Interviewer: The starting design is a 70-residue minibinder: SEAVREALRYQQRRARSLIAEGNLEEAREAFEVFKEMLRENLRAAGASEEDVELAERYFEEIERLLRENQ

Its target is a metal-binding protein from Azospira: MLNRRLLLCLALLAPALPLHAQEGGAPVIEIFHESACRPCGEWEAQLRANGFTVRRNEVVSVASTRRWLAVPENFASFVTARTGGYIIEGPVPPALIRQLLKEKPVALGLARAGTPAPAGQTELMFWGGRSAPFPAAP

Folding the sequences together gives this model.
């Protein structure tokens, strides 16, 4: 019983994950998803087409990954990713992720609000569940 | 900055909640992930020395809290 929980925690905690995504050149994005995630594959293709190096991590539970990464429940989606010191919750358009990495705000990251797509808008998310429009409202 | 203070208050509340639930190991793991992520975020954003010092003081307080509950 403890071993099964430890295995899940170890897999979710993958402590050797490279956290230095900004090494000059193509940005690296680490994606955490459950098995058989077809929308994840589509998003990964978009990311690669937009210059990201994608590292995939299949996990037992994305919900557990969100908890480990401190992603508030109100942003929860089917995929969680890390890039450049930020969390990306949901299939955020790659251009907005690049804008985030250029602007470098002090924030948890981006979430795609209004799941399911395509109605969702991207929001800047903060620890504790607060959000703001991203890009900022005119 | 207020975003930094917001992040630090959130993590302190989260640590206290996990400790109160008897989940000390999860509290330690969550804190280490948070510390790493906030340091990277502040570095990337070019945060002021004031914000960096504020974050490090909070990290020391949370580390003490975790030690006291071993």
């Amino acid at each position: 019983m403890l071993n099964r929980r430890l295995l899940l925690c170890l897999a979710l905690l993958a402590p050797a994950l490279p956290l230095h995504a900004q090494e000059g050149g193509a940005p690296v994005i680490e994606i955490f998803h459950e098995s058989a995630c077809r929308p994840c594959g589509e998003w990964e293709a978009q990311l690669r087409a937009n210059g990201f190096t994608v590292r995939r991590n299949e996990v037992v539970s994305v919900a557990s990954t969100r908890r480990w990464l401190a992603v508030p429940e109100n942003f929860a989606s089917f995929v969680t990713a890390r890039t450049g010191g930020y969390i990306i919750e949901g299939p955020v358009p790659p251009a907005l992720i690049r804008q985030l990495l250029k602007e470098k705000p002090v924030a948890l990251g981006l979430a795609r609000a209004g799941t399911p797509a395509p109605a969702g808008q991207t929001e800047l998310m903060f620890w504790g569940g607060r959000s703001a429009p991203f890009p900022a409202a005119p | 900055s207020e975003a930094v203070r917001e992040a630090l208050r959130y993590q302190q509340r989260r640590a206290r909640s996990l400790i109160a639930e008897g989940n000390l190991e999860e509290a330690r793991e969550a804190f280490e992930v948070f510390k790493e992520m906030l340091r990277e975020n502040l570095r990337a954003a070019g945060a002021s020395e004031e914000d960096v010092e504020l974050a490090e003081r909070y990290f020391e307080e949370i580390e003490r809290l975790l030690r006291e509950n071993q």

How does the binder sit?

Designer: It leans on its first two helices. Its Ala7, Tyr10, Phe34 and Leu38 gather around target Trp127, while Ala3 and Leu42 meet target Val106. The binder's Val33 rests on target Trp68, and Asn41 hydrogen-bonds to the backbone of target Ala107. These structures and all effects on binding come from a model that predicts and scores interfaces, not from measurement.

Interviewer: Each trial mutates the parent, the best binder so far. What do Glu6→Tyr and Val33→Tyr do?

Designer: The variant is predicted to bind more weakly. Glu6 forms a salt bridge with target Arg130, which neutral tyrosine cannot, and a ring replacing Val33 may crowd target Trp68. With no reliable pose, neither can be singled out.

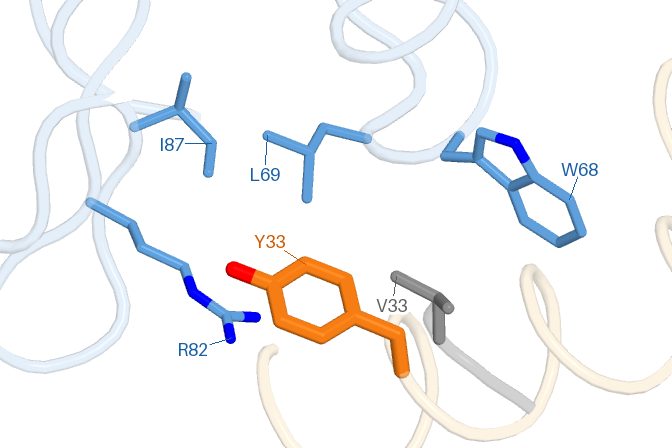
Val33→Tyr near target Trp68 and Leu69, with the old side chain gray, the new one orange and target residues blue. These views use one predicted model apiece and draw its polar contacts as dashes; the description keeps to bonds found in a majority of the models.

Interviewer: And Phe34→Leu with Asn41→His?

Designer: That is a far poorer predicted binder, and its placement is uncertain. It gives up both an aromatic ring against target Trp127 and the amide at target Ala107; either could matter.

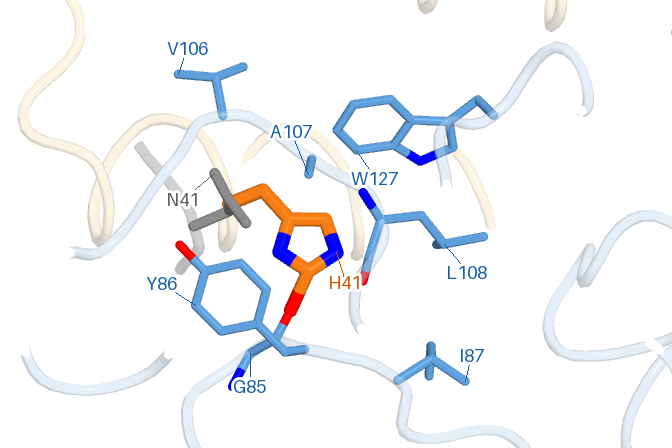
Asn41→His near target Tyr86, Val106 and Ala107.

Interviewer: What about Leu42→Phe?

Designer: It is inferior by the score. Leucine fits against target Val106, whereas the variant has no dependable pose. The larger, rigid ring probably suits that spot less well.

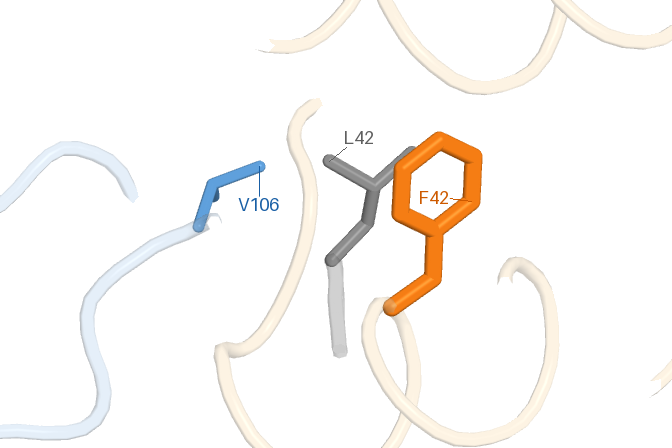
Leu42→Phe beside target Val106.

Interviewer: Ala3→Trp together with Ala44→Gln?

Designer: Predicted binding is weaker. Ala3 nestles against target Val106 and Phe126, while Ala44 only grazes target Gly84 and Lys104. Tryptophan may be too bulky, but the model cannot place this variant, and the mutations are not separated.

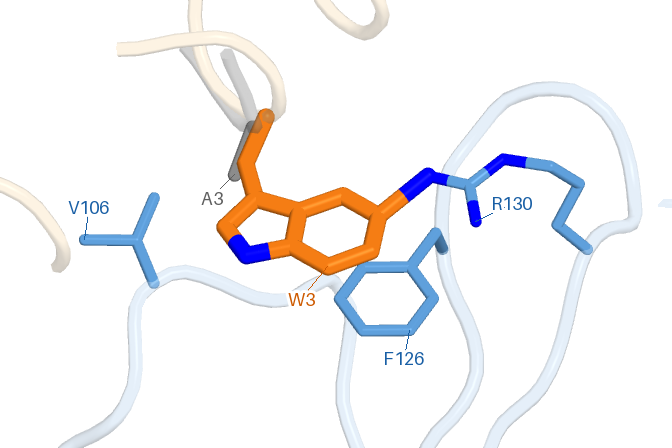
Ala3→Trp near target Val106, Phe126 and Arg130.

Interviewer: How do Leu42→Asp and Ala44→Leu fare?

Designer: They are far inferior by the score, with no trustworthy pose. I suspect the charge replacing leucine against nonpolar target Val106, though added bulk near target Lys104 could contribute.

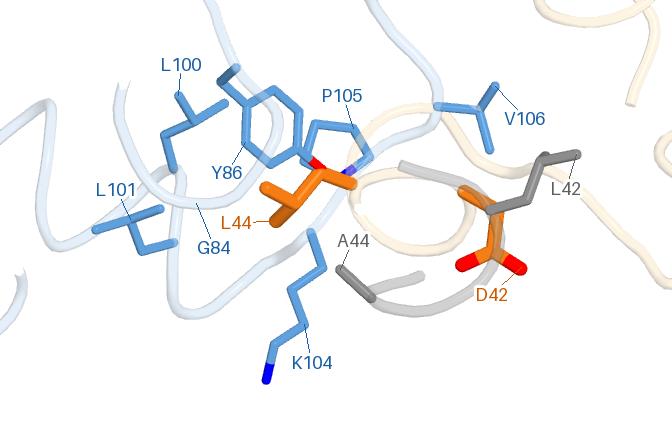
Leu42→Asp and Ala44→Leu laid onto the parent's pose, near target Gly84, Lys104 and Val106.

Interviewer: And Ala44→Trp alone?

Designer: Predicted binding is about the same, so it is not kept. The ring turns glancing contact with target Gly84 and Lys104 into packing, and binder Glu40 gains a salt bridge to target Arg82. More contact here brings no evident benefit.

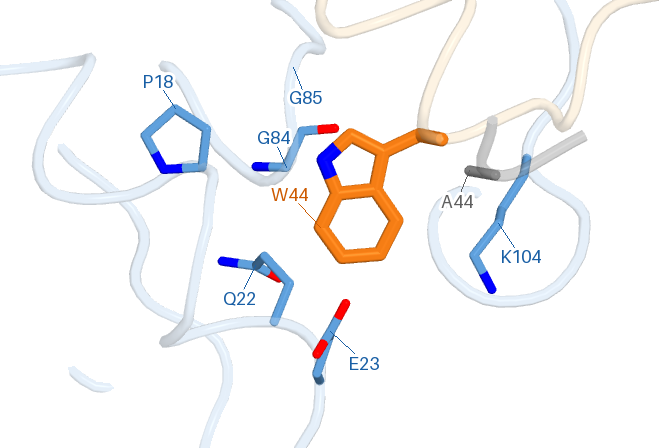
Ala44→Trp near target Gly84, Gly85 and Lys104.

Interviewer: What does Asn41→Trp do?

Designer: It makes a poorer predicted binder, with unresolved docking. Asparagine's small amide reaches the backbone of target Ala107, and a bulky indole probably cannot reproduce that geometry.

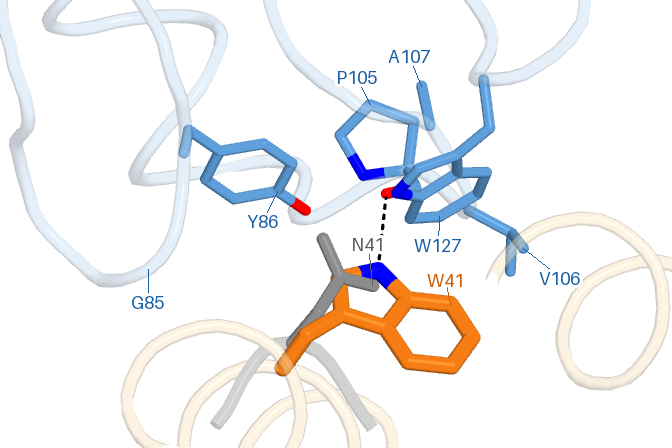
Asn41→Trp near target Tyr86, Ala107 and Trp127.

Interviewer: And Glu29→Trp, earlier on helix 2?

Designer: It is level with the parent by the score and is set aside. Glutamate has no steady partner; tryptophan reaches target Leu13, outside the main site, to no apparent advantage.

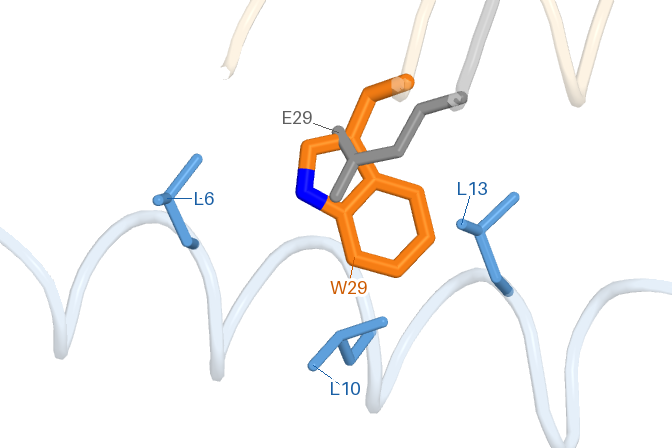
Glu29→Trp near target Leu6, Leu10 and Leu13.

Interviewer: What about Leu42→Lys?

Designer: It is predicted to bind far more weakly, and no convincing pose emerges. Both charges have now fared worse here than phenylalanine, suggesting that target Val106 needs a nonpolar neighbour, preferably leucine-shaped.

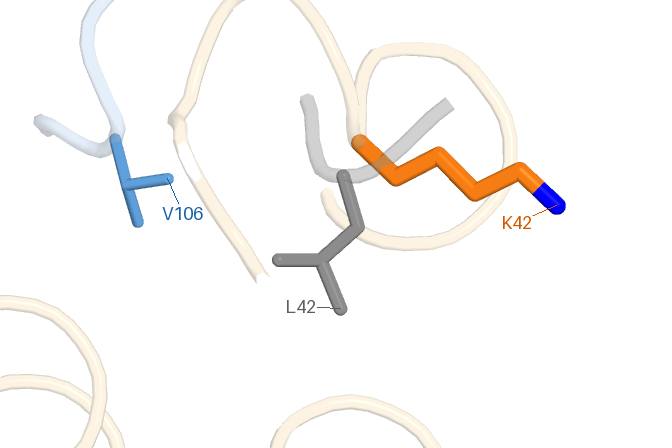
Leu42→Lys laid onto the parent's pose beside target Val106.

Interviewer: Ala30→Ser with Leu38→Phe?

Designer: This variant is predicted to bind more tightly and becomes the parent. Like leucine, Phe38 lies against target Trp127, perhaps matching its flat ring better. Ser30 brushes target Trp68, where alanine had no steady contact, and binder Met37 gains packing on target Gly85 and Tyr86. The credit belongs to the pair.

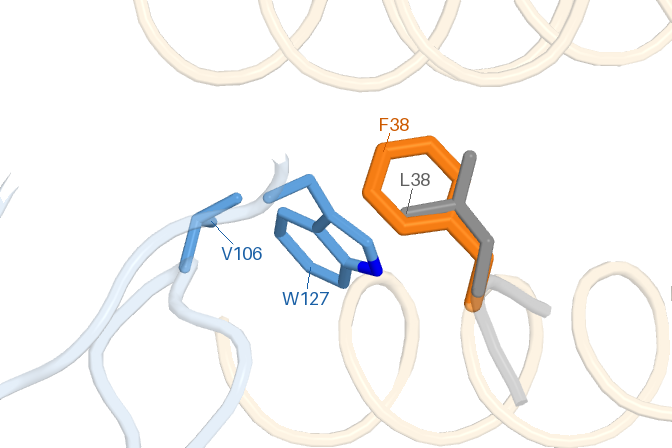
Leu38→Phe near target Val106 and Trp127.

Interviewer: How about Gln11→Lys, on helix 1?

Designer: By the score it is inferior. Neither side chain touches the target steadily, so the effect seems indirect. Binder Leu42 picks up contact with target Val106, but Glu36 loses a salt bridge to target Arg82, and Met37 loses its new packing.

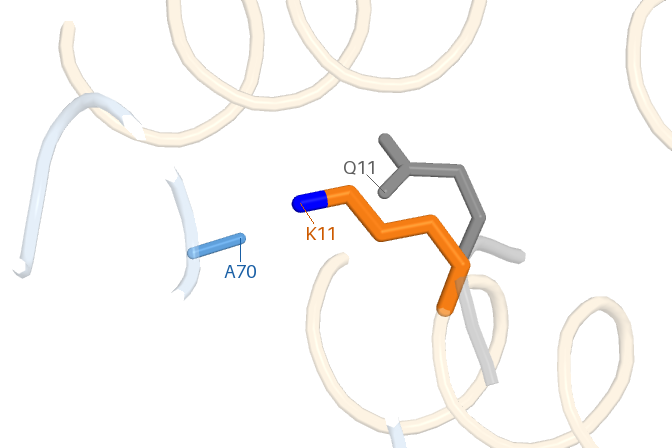
Gln11→Lys near target Ala70.

Interviewer: And Val33→Ala?

Designer: It gives a better predicted binder and is carried forward. Alanine still meets target Trp68, and binder Ser30 now hydrogen-bonds to that residue's backbone. A smaller side chain may let helix 2 settle closer, consistent with the earlier tyrosine result. The gain comes despite binder Glu36 losing target Arg82 and Met37 losing target Tyr86.

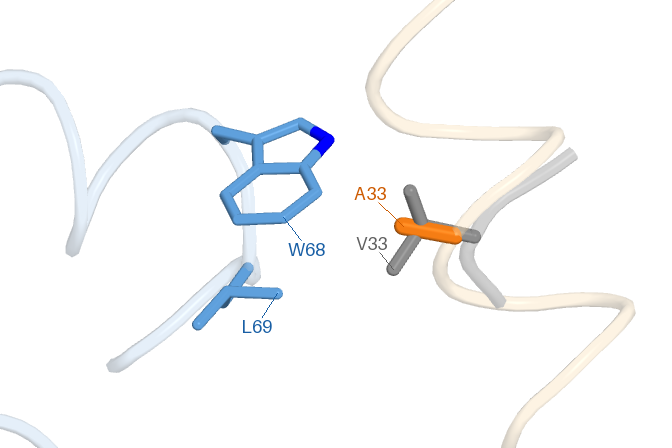
Val33→Ala beside target Trp68 and Leu69.

Interviewer: What happens with Arg14→His and Ala44→Gly?

Designer: The pair is superior by the score, and both stay. His14 keeps arginine's hydrogen bond to the backbone of target Arg67 and its contact with target Ala70, and adds packing against that Arg67. Binder Tyr10 gains packing and a backbone hydrogen bond at target Ala70, and binder Glu21 forms a salt bridge with target Arg67. Removing a positive charge beside that arginine may help, but position 44 also eases off target Lys104, so the cause is not isolated.

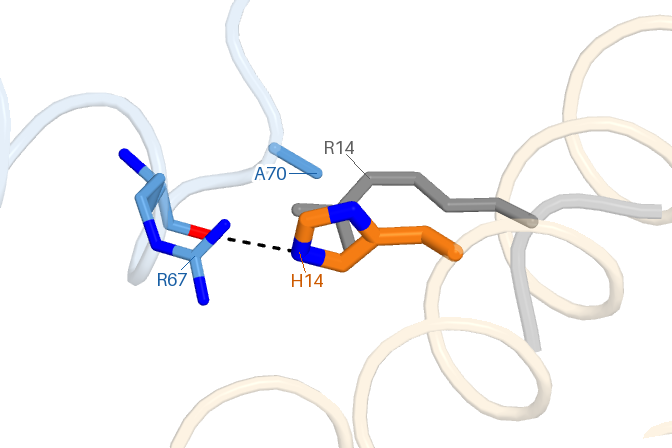
Arg14→His beside target Arg67 and Ala70.

Interviewer: And Ala45→Phe?

Designer: It is a much poorer predicted binder. Alanine skims target Lys104 and Val106, while phenylalanine presses on target Tyr86, Pro105 and Val106. Those added contacts do not explain the drop.

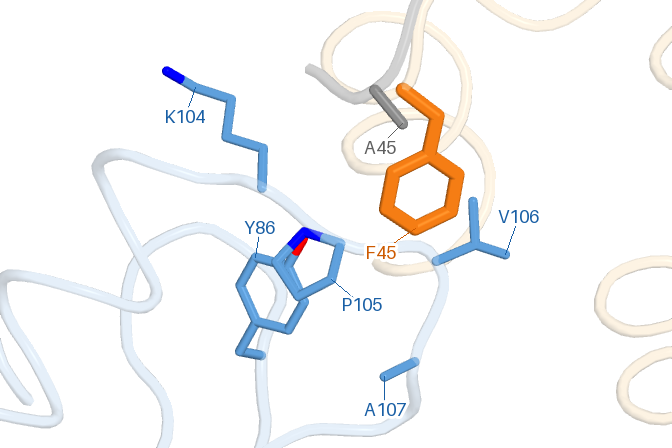
Ala45→Phe near target Tyr86, Pro105 and Val106.

Interviewer: Glu21→Trp with Met37→Tyr?

Designer: Binding is predicted to be far weaker, with no reliable placement. The binder sacrifices Glu21's salt bridge to target Arg67, and a stiff ring replaces the flexible methionine lying among target Leu69, Arg82, Gly85 and Ile87. Either might be responsible.

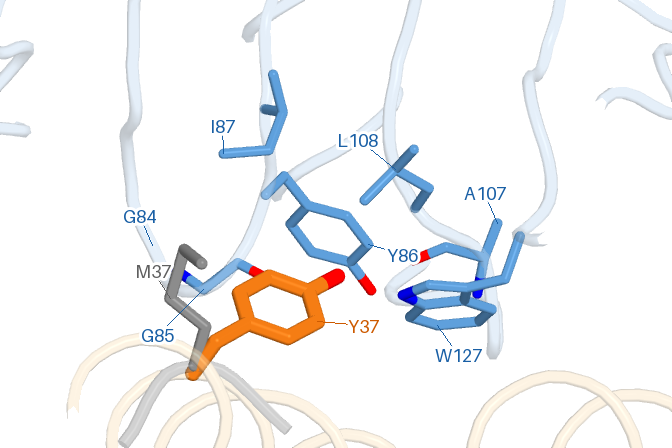
Met37→Tyr laid onto the parent's pose near target Gly85, Tyr86 and Ile87.

Interviewer: What about Ala7→Gly and His14→Glu?

Designer: Together they are far inferior by the score. Glycine retains little of alanine's contact with target Trp127 and may loosen the helix. Glu14 loses histidine's hold on target Arg67 and Ala70, and binder Tyr10 loses its hydrogen bond. A negative charge near the target's arginine is evidently not enough to rescue the pair.

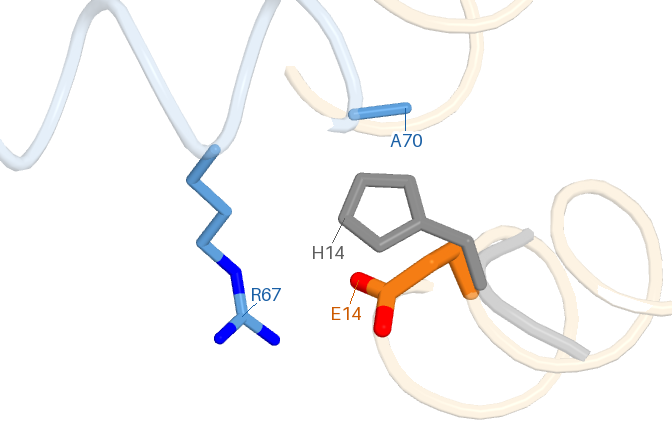
His14→Glu near target Arg67 and Ala70.

Interviewer: And Ala3→Ile?

Designer: It is predicted to bind more tightly and joins the parent. Alanine at this stage touches only target Val106; isoleucine spans target Val106 and Phe126. A medium-sized hydrophobic side chain seems to fill a space that tryptophan may overfill.

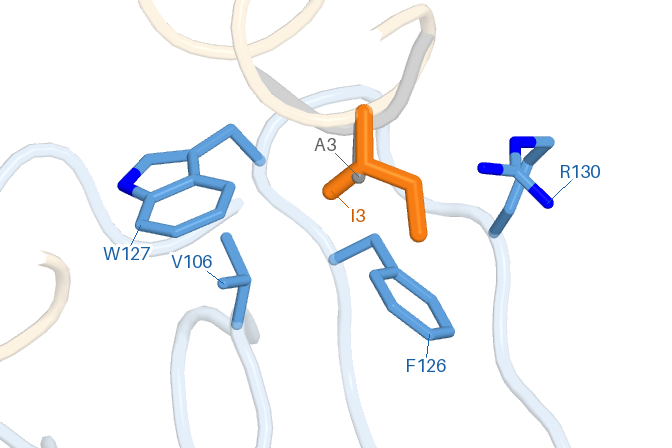
Ala3→Ile near target Val106 and Phe126.

Interviewer: What does Tyr58→Ala do?

Designer: Predicted binding is essentially unchanged, and the parent stays. This position is on helix 3, where neither residue makes steady contact with the target.

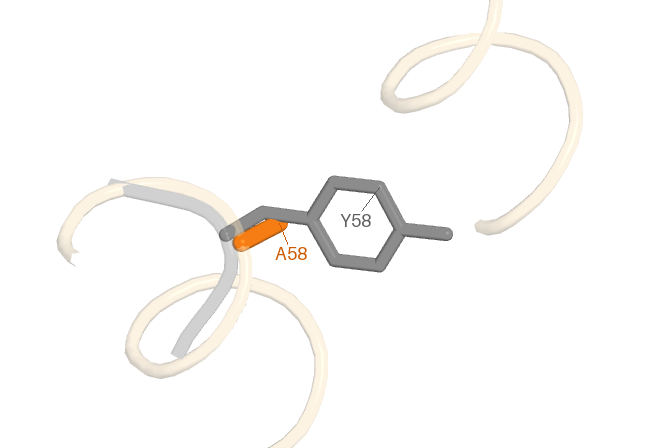
Tyr58→Ala, with no target residue close enough to draw.

Interviewer: And Ala7→Ile with Asn23→Gln?

Designer: That variant is predicted to bind much more weakly. Ile7 still meets target Trp127, but binder Ile3 loses target Val106 and binder Tyr10 loses target Ala70, as though extra bulk props helix 1 away. The loop mutation could also matter: Gln23 lacks asparagine's faint contact with target Arg67, although binder Glu26 gains packing there.

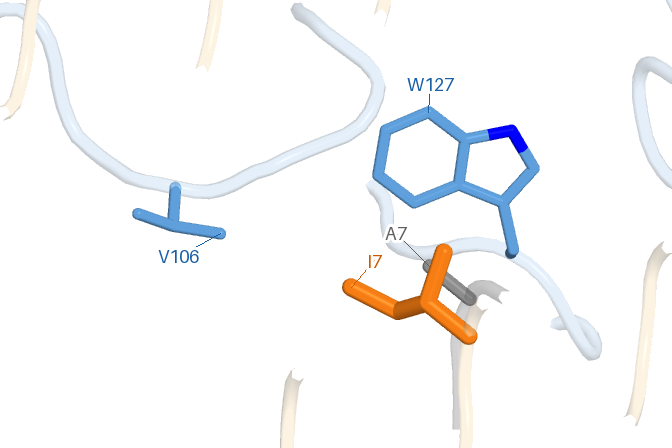
Ala7→Ile near target Val106 and Trp127.

Interviewer: Which design comes out best overall?

Designer: The one carrying Ala3→Ile, Arg14→His, Ala30→Ser, Val33→Ala, Leu38→Phe and Ala44→Gly. It is a far better predicted binder than the start, with a confidently modelled interface.

Its sequence is: SEIVREALRYQQRHARSLIAEGNLEEARESFEAFKEMFRENLRGAGASEEDVELAERYFEEIERLLRENQ

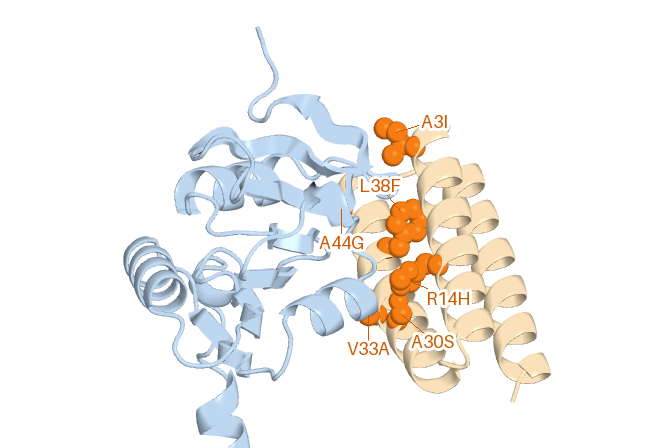
The final complex, with the target pale blue, the binder pale orange and side chains that differ from the start as orange spheres.

Interviewer: So what does this target want from a binder?

Designer: The predictions favor a closely fitted hydrophobic centre. Target Trp127 takes aromatics at binder positions 10, 34 and 38, with alanine at 7. Target Val106 takes isoleucine at 3 and leucine at 42, and target Ile87 a flexible methionine at 37. Beside target Trp68, they favor small residues: serine at 30 and alanine at 33.

Around that centre, they favor hydrogen bonds to the target's backbone from binder Tyr10, His14, Ser30, Glu40 and Asn41, plus glutamates facing arginines: binder Glu6 at target Arg130, and binder Glu21 and Glu26 at target Arg67.

They disfavor charge or a ring at binder position 42, large aromatics at 41 and 45, and lysine at 11. Paired mutations also suggest, less firmly, avoiding a size change at 7 and bulky rings at 3, 33 and 37. Extra packing from tryptophan at 29 or 44 brings no predicted gain, so fit appears to matter more than added contact.